Side-chain changes in a minibinder against a Brevibacillus thioredoxin family protein

The surface covered by the binder, on a thioredoxin family protein from Brevibacillus, comprised several strands, an adjacent helix and nearby loops, including the N-terminal segment. It offered hydrophobic side chains interspersed with polar and charged ones.

Target sequence: MPDEQEKNTLMVFTNDMCGTCKHVITELDHVKRHYTDLRIIVVSSPIYYEEGLQVPDGVHLIRSDELMNTYLIHSVPTAMLIDREGIILATQSVSSYENIMDMIGLSAEKVS

Starting binder, 66 residues: NYPAANLIFFIIVYLEQNDDKKLKKALKEYLKIKGLDFKSFEEFKEYFKKFGFSDEQIKRLWDLIQ

Modelled complex:
Amino acid sequence: MPDEQEKNTLMVFTNDMCGTCKHVITELDHVKRHYTDLRIIVVSSPIYYEEGLQVPDGVHLIRSDELMNTYLIHSVPTAMLIDREGIILATQSVSSYENIMDMIGLSAEKVS
Amino acid sequence: NYPAANLIFFIIVYLEQNDDKKLKKALKEYLKIKGLDFKSFEEFKEYFKKFGFSDEQIKRLWDLIQ
């Protein structure tokens, strides 16, 4: 277990022109409460697209188009689940807490 | 064998955790996979600014590989 992360990670890719993105971001607190060991990172298109973008406490915000390009993200909001070894378990469009929870649950069923 | 995207992800995580040993390892592997050899801090900074790192974070990354 050396070099292994302590937590799985959920990345949520967004921009500030996207109302659905803002809705999903507000629901990340609910995801965090359900999965207390889950690292949650919001990646938002940078600069001043989002002067006032807020994320729930304990959610990290990164502003980067290059990170979105690196993961080939072409639409928002998109959620990506990454396991403790850095392997991408799932990537899909999301619009709600339920979509995110379904994605996480289906990824566990695929592994089992 | 990690893709370059996953190594950038690990750099982000290890910066937040202040884990310099893991950070250096991830950064070196990233540079190796990308075939990047920066001749100056300014070139290094211009490259890593695109990933959303702060100037302070970029300086820390540079110092780790000197």

The binder's first helix lay along this surface, with further contacts from its second and third helices. All structures and effects were computed, by predicting complexes and comparing their interfaces, and none was measured. Each trial altered the incumbent, the best design up to that point, and every changed residue belonged to the binder.

Trial 1. G52A altered a loop glycine that grazed target R63 and S64. Relative to the incumbent, it was predicted to make a poorer binder. The variant could not be placed confidently. The loop may have needed glycine's small size or backbone freedom.

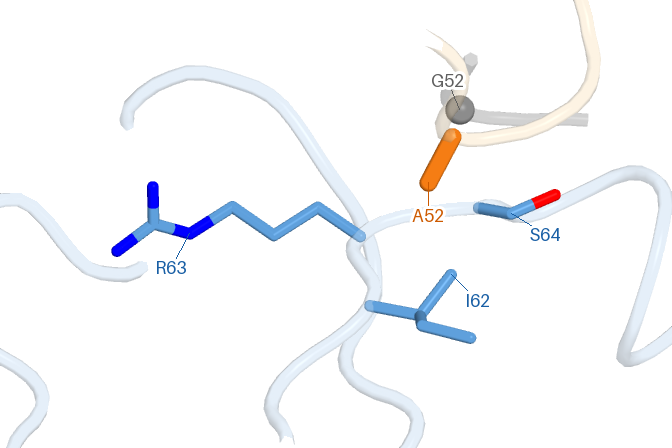
G52A laid onto the earlier pose near target I62, R63 and S64, with the old side chain gray, the new one orange and target residues blue. Here and below, any dashes link polar atoms that lie close in one sampled model; a bond that most other predictions lack is treated as absent in the text.

Trial 2. E16I replaced a first-helix glutamate that lay against target H60 and hydrogen-bonded to it. Predicted affinity improved greatly, and this design became the incumbent. The isoleucine rested on both I41 and H60 of the target, suggesting that nonpolar cover of these strands was worth more than the hydrogen bond. Elsewhere, binder F51 reached target L67, and binder F9 exchanged target M11 for G86.

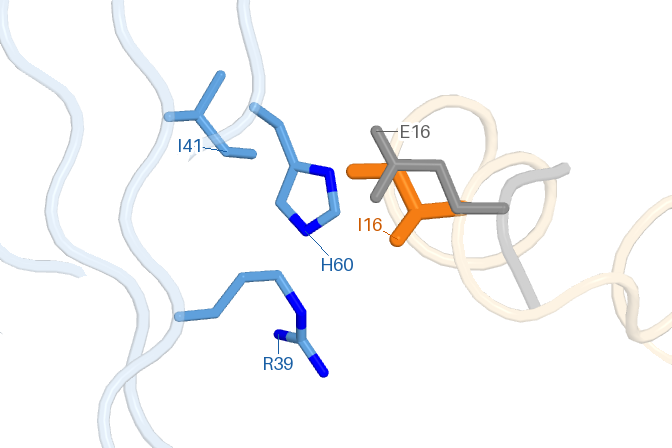
E16I beside target R39, I41 and H60.

Trial 3. F51R+G52K changed the third-helix phenylalanine lying against target E66 and L67, and the glycine skirting target I62, R63 and S64. Modeling suggested a large loss of affinity, with no reliable binding arrangement. Long cationic side chains probably suited neither the hydrophobic contact nor the loop, although their effects were not separated.

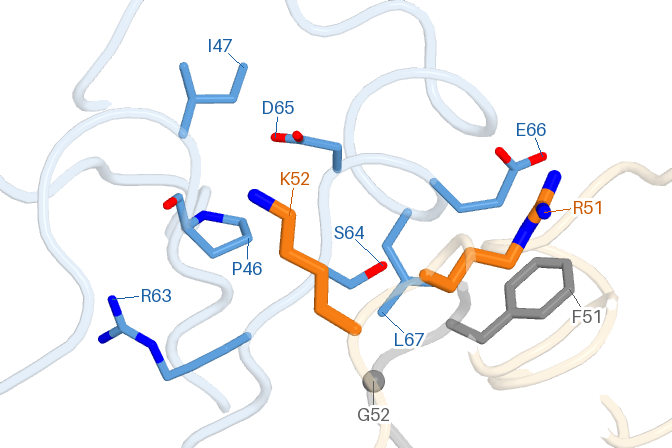
F51R+G52K laid onto the earlier pose near target R63, S64, E66 and L67.

Trial 4. I8V+F51W shortened a first-helix isoleucine that brushed target L67 and enlarged the ring against target E66 and L67. The computed result was a probable loss in affinity. The valine remained marginal, while the tryptophan kept the old contacts, reached target T70 and made a backbone hydrogen bond to target S64. These added contacts did not explain the decline.

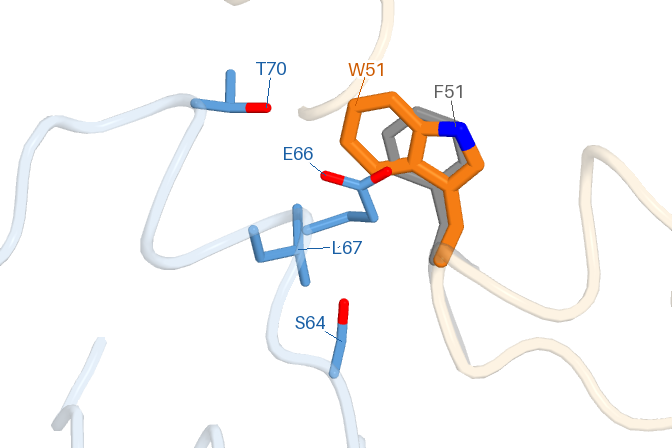
F51W beside target S64, E66, L67 and T70.

Trial 5. F10M+F51L replaced the first-helix ring resting on target E85 and G86 and the third-helix ring on target E66 and L67. Grafting the pair onto the incumbent greatly loosened its predicted grip, and the docking became uncertain. Both replacements were hydrophobic, so a broad aromatic face may have mattered at one or both sites.

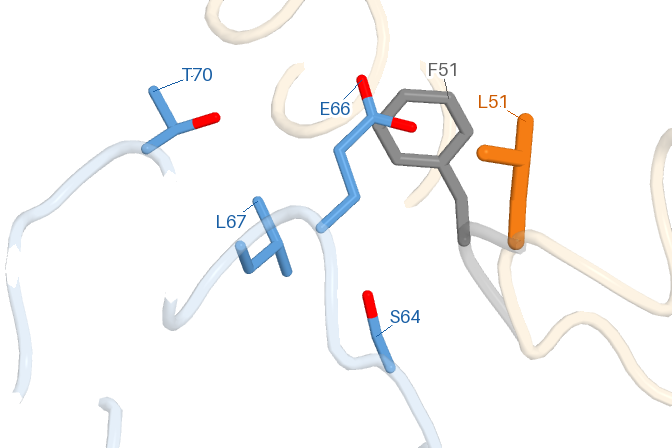
F51L beside target S64, E66, L67 and T70.

Trial 6. I8L+K50L changed the isoleucine at the edge of target L67 and a third-helix lysine that lay against target E66, its backbone hydrogen-bonded to target S64. This binder was expected to bind more avidly than the incumbent, and replaced it. Binder L8 settled against target L67 and T70, while L50 preserved the lysine's contacts. Leucine's different branching may have fitted the target helix better, but neither change was tested alone.

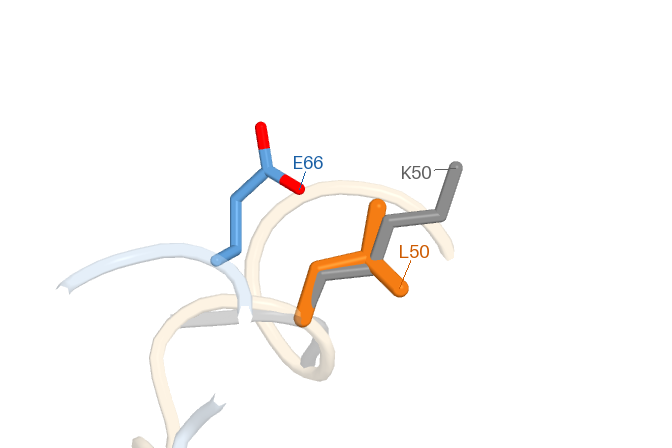
K50L beside target E66.

Trial 7. Q17P+A26E altered a glutamine ending the first helix, in slight contact with target Q5, E6 and R39, and a second-helix alanine with no lasting target contact. The pair made a much poorer binder in the prediction. Neither new residue engaged the target consistently. Proline lacks an amide hydrogen and may have disrupted the helix end, though the glutamate could also have contributed.

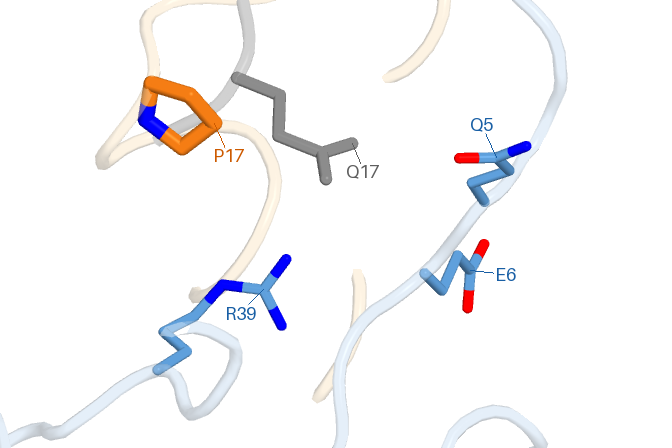
Q17P near target Q5, E6 and R39.

Trial 8. V13S+L50F replaced the first-helix valine against target R39 and the leucine that met target E66 and S64. Predicted affinity worsened sharply, and no dependable complex emerged. Serine would offer less nonpolar surface to the arginine's aliphatic stem, and phenylalanine may have been too bulky beside the glutamate.

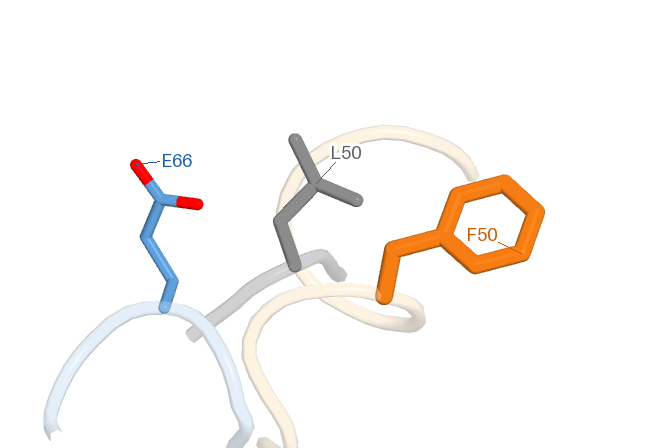
L50F beside target E66.

Trial 9. N6W+I16Y changed a first-helix asparagine, by then only grazing target G86, and the isoleucine on target I41 and H60. The models indicated that the binder lost much of its affinity. Its position on the target was unresolved, perhaps because one or both large rings could not be accommodated.

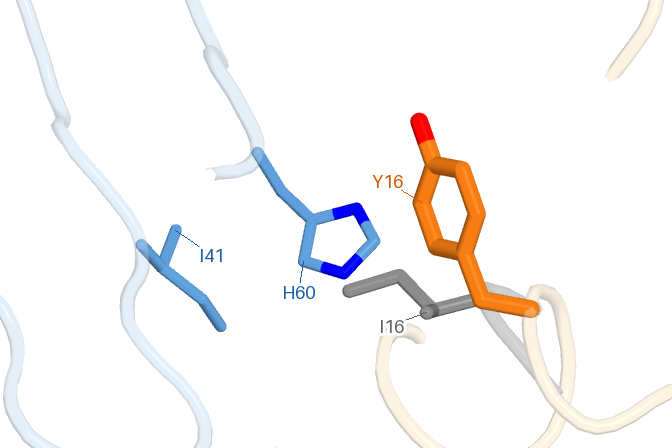
I16Y laid onto the earlier pose beside target I41 and H60.

Trial 10. I65V shortened a fourth-helix residue that made no persistent target contact. The prediction pointed to no real difference in affinity, and the incumbent stood. The valine likewise stayed clear of the target, as suited a neutral result, although binder F9 regained target M11.

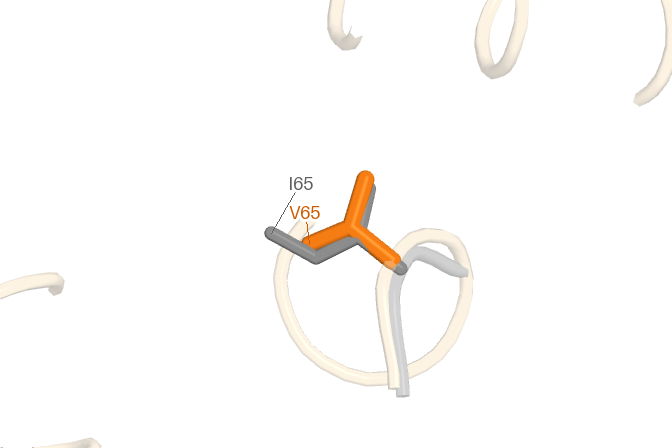
I65V, with no target residue close enough to be drawn.

Trial 11. Q17D placed an acid at the glutamine bordering target Q5, E6 and R39. It left the modeled grip essentially unchanged and was not retained. The aspartate formed a salt bridge with target R39, whose benefit may have been offset by the cost of desolvating the charges.

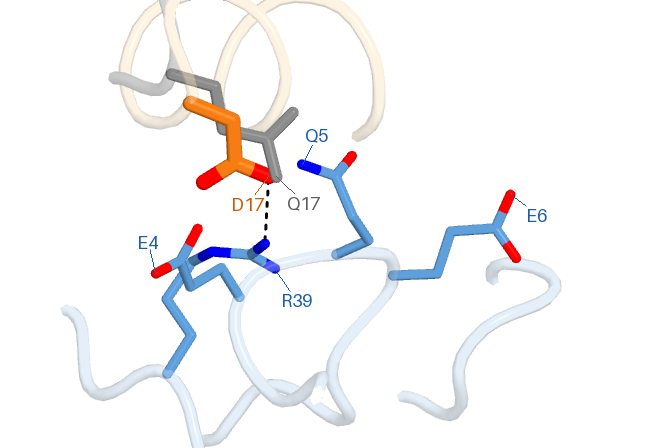
Q17D near target E4, Q5, E6 and R39.

Trial 12. K22Q+F51L changed a second-helix lysine without a stable target partner and the phenylalanine on target E66 and L67. The variant was expected to bind far less avidly, and could not be docked with confidence. F51L had now appeared in two such pairs, which implicated the loss of the ring without isolating it.

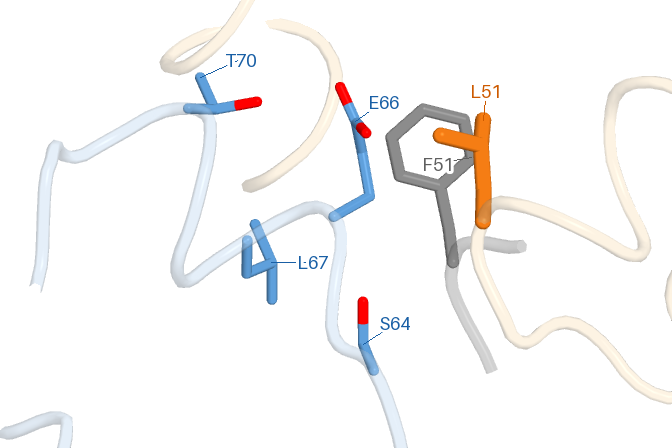
F51L, from K22Q+F51L, beside target S64, E66, L67 and T70.

Trial 13. F10L+I65V replaced the ring on target E85 and G86 along with the fourth-helix isoleucine away from the interface. The result was a poorer predicted binder than the incumbent. Binder L10 only skimmed target R84, E85 and G86, V65 stayed clear, and F9 regained target M11. Since I65V alone had been neutral, F10L was the likelier cause.

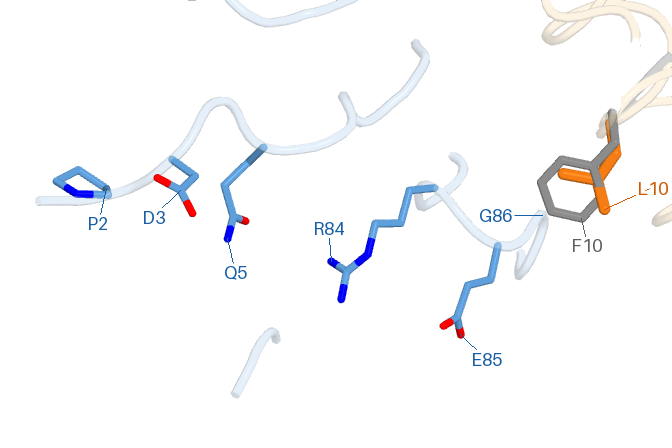
F10L, from F10L+I65V, near target R84, E85 and G86.

Trial 14. F10L alone replaced the same phenylalanine on target E85 and G86. Computed affinity worsened greatly. The leucine made only glancing contact with target R84 and E85, suggesting that a flat ring covered this loop better than a branched chain. The contacts did not clearly explain why the loss exceeded that of the preceding pair.

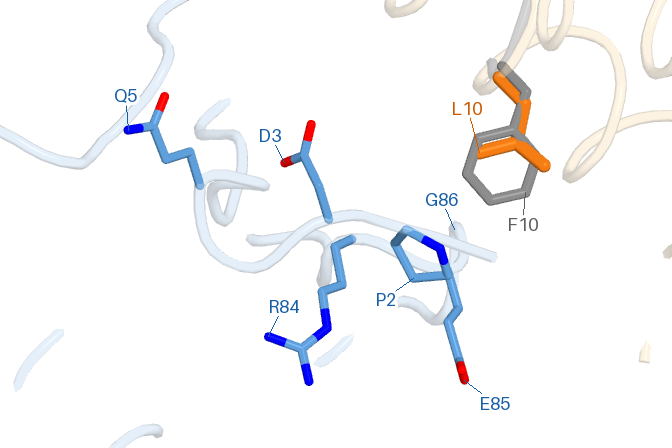
F10L near target R84, E85 and G86.

Trial 15. A5F enlarged an alanine near the start of the first helix, whose backbone hydrogen-bonded to target Y71. Modeling suggested that the binder lost affinity. The bond survived and the ring lay against target Y71 and I88, so the contacts gave no evident reason, though the added bulk may have strained the fit.

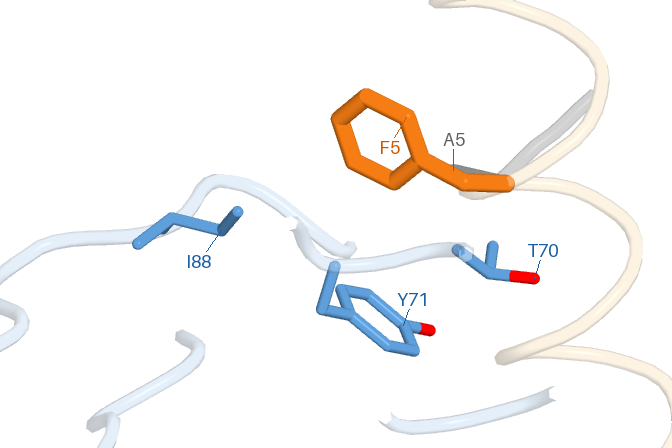
A5F beside target T70, Y71 and I88.

Trial 16. A5I+I12E changed that alanine, bonded to target Y71, and a first-helix isoleucine seated on target I62 and L67. The computed verdict was a probable large loss in affinity, with no credible placement of the binder. Burying a carboxylate between aliphatic side chains was the plausible cause, although A5I may have shared in it.

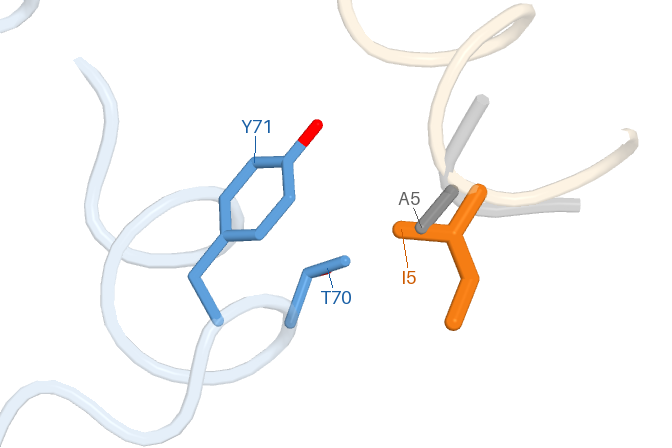
A5I beside target T70 and Y71.

Trial 17. K22I replaced the second-helix lysine that lacked a consistent target contact. It loosened the predicted grip. The isoleucine merely brushed target P2, while binder I12 lost target I62 and binder Q17 gained a hydrogen bond to target R39. Removing a positive charge near the target's acidic N-terminal segment may have been unfavorable.

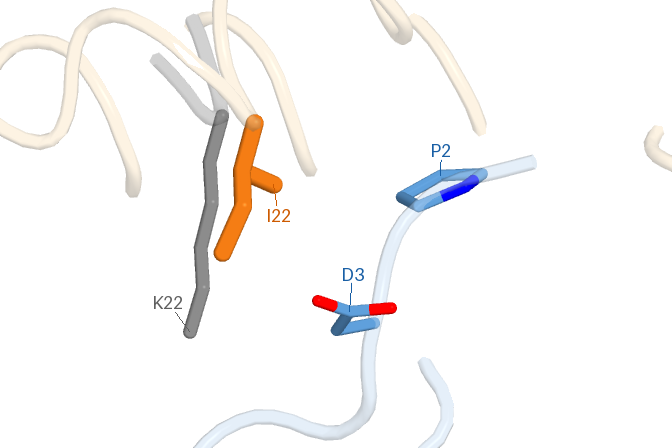
K22I near target P2 and D3.

Trial 18. A5P+N6Q changed the alanine bonded to target Y71 and the asparagine at the fringe of target G86. The variant was expected to bind more avidly and became the incumbent. Binder P5 kept the backbone bond and nestled against target T70 and Y71, while Q6 lay on target G86 and hydrogen-bonded to the backbone of target E85. Binder F9 also recovered target M11, and K22 reached target D3. Proline is well tolerated in a helix's first turn and glutamine reaches farther than asparagine, so either could have helped.

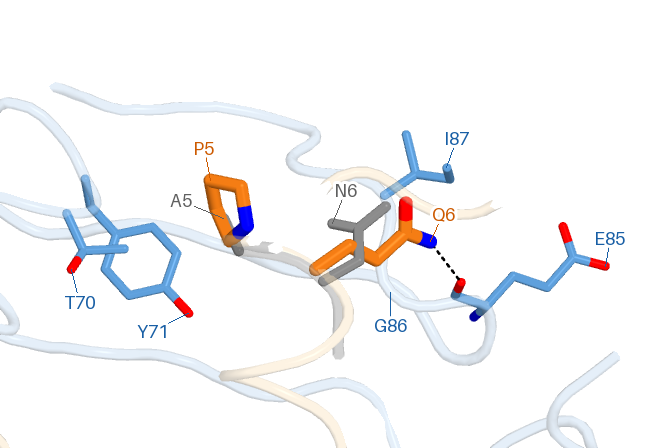
A5P+N6Q beside target T70, Y71, E85, G86 and I87.

Trial 19. F9L+N18G replaced a first-helix phenylalanine, which contacted target T9, M11, I82 and G86 and made a backbone hydrogen bond to Y71, and a loop asparagine with no regular target contact. The pair made a far poorer predicted binder. The glycine stayed clear, while the leucine kept the bond and M11 and I82, but traded T9 and G86 for target Y71, M80 and I88. Binder L8 lost target T70, F10 lost target E85, Q6 moved its hydrogen bond to the target G86 backbone, and Q17 settled on target R39. The smaller side chain may have shifted the helix, though a more flexible loop could also have mattered.

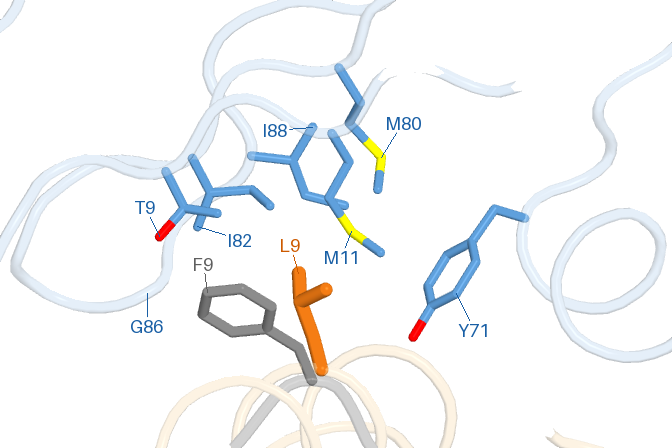
F9L among target T9, M11, Y71, M80, I82, G86 and I88.

The best design overall was that of trial 18, carrying A5P+N6Q+I8L+E16I+K50L. Its interface was modeled with confidence, and its predicted binding was far better than that of the start.

Final sequence: NYPAPQLLFFIIVYLIQNDDKKLKKALKEYLKIKGLDFKSFEEFKEYFKLFGFSDEQIKRLWDLIQ

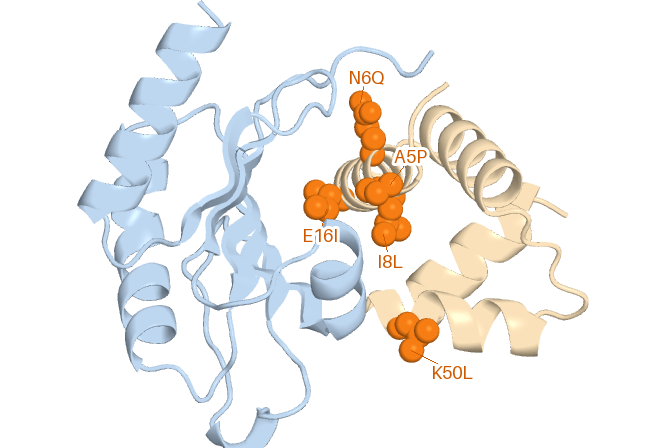
The final complex, with the target pale blue, the binder pale orange and side chains differing from the start as orange spheres.

For this target, the predictions favored a largely hydrophobic first helix: phenylalanine at binder position 9 over target T9, M11 and I82, and at 10 on the E85 and G86 loop, with aliphatic residues at 8, 12, 13 and 16 covering target L67, T70, I62, R39, I41 and H60. Isoleucine at 16 gave the clearest single gain. Proline at 5 and glutamine at 6 were favored together, and leucine at 50 together with that at 8. Phenylalanine at 51, against target E66 and L67, and glycine at 52 were best retained. Around the rim, binder Y14, Q17, K22 and K25 made polar contacts with the target's N-terminal segment, including a salt bridge from K22 to target D3.

The predictions disfavored leucine at 10, phenylalanine at 5, isoleucine at 22 and alanine at 52. On the weaker evidence of paired changes, they also argued against replacing the rings at 9 and 51, polar residues at 12 and 13, large rings at 6, 16 and 50, and proline at 17. An added contact or salt bridge did not in itself secure better predicted binding.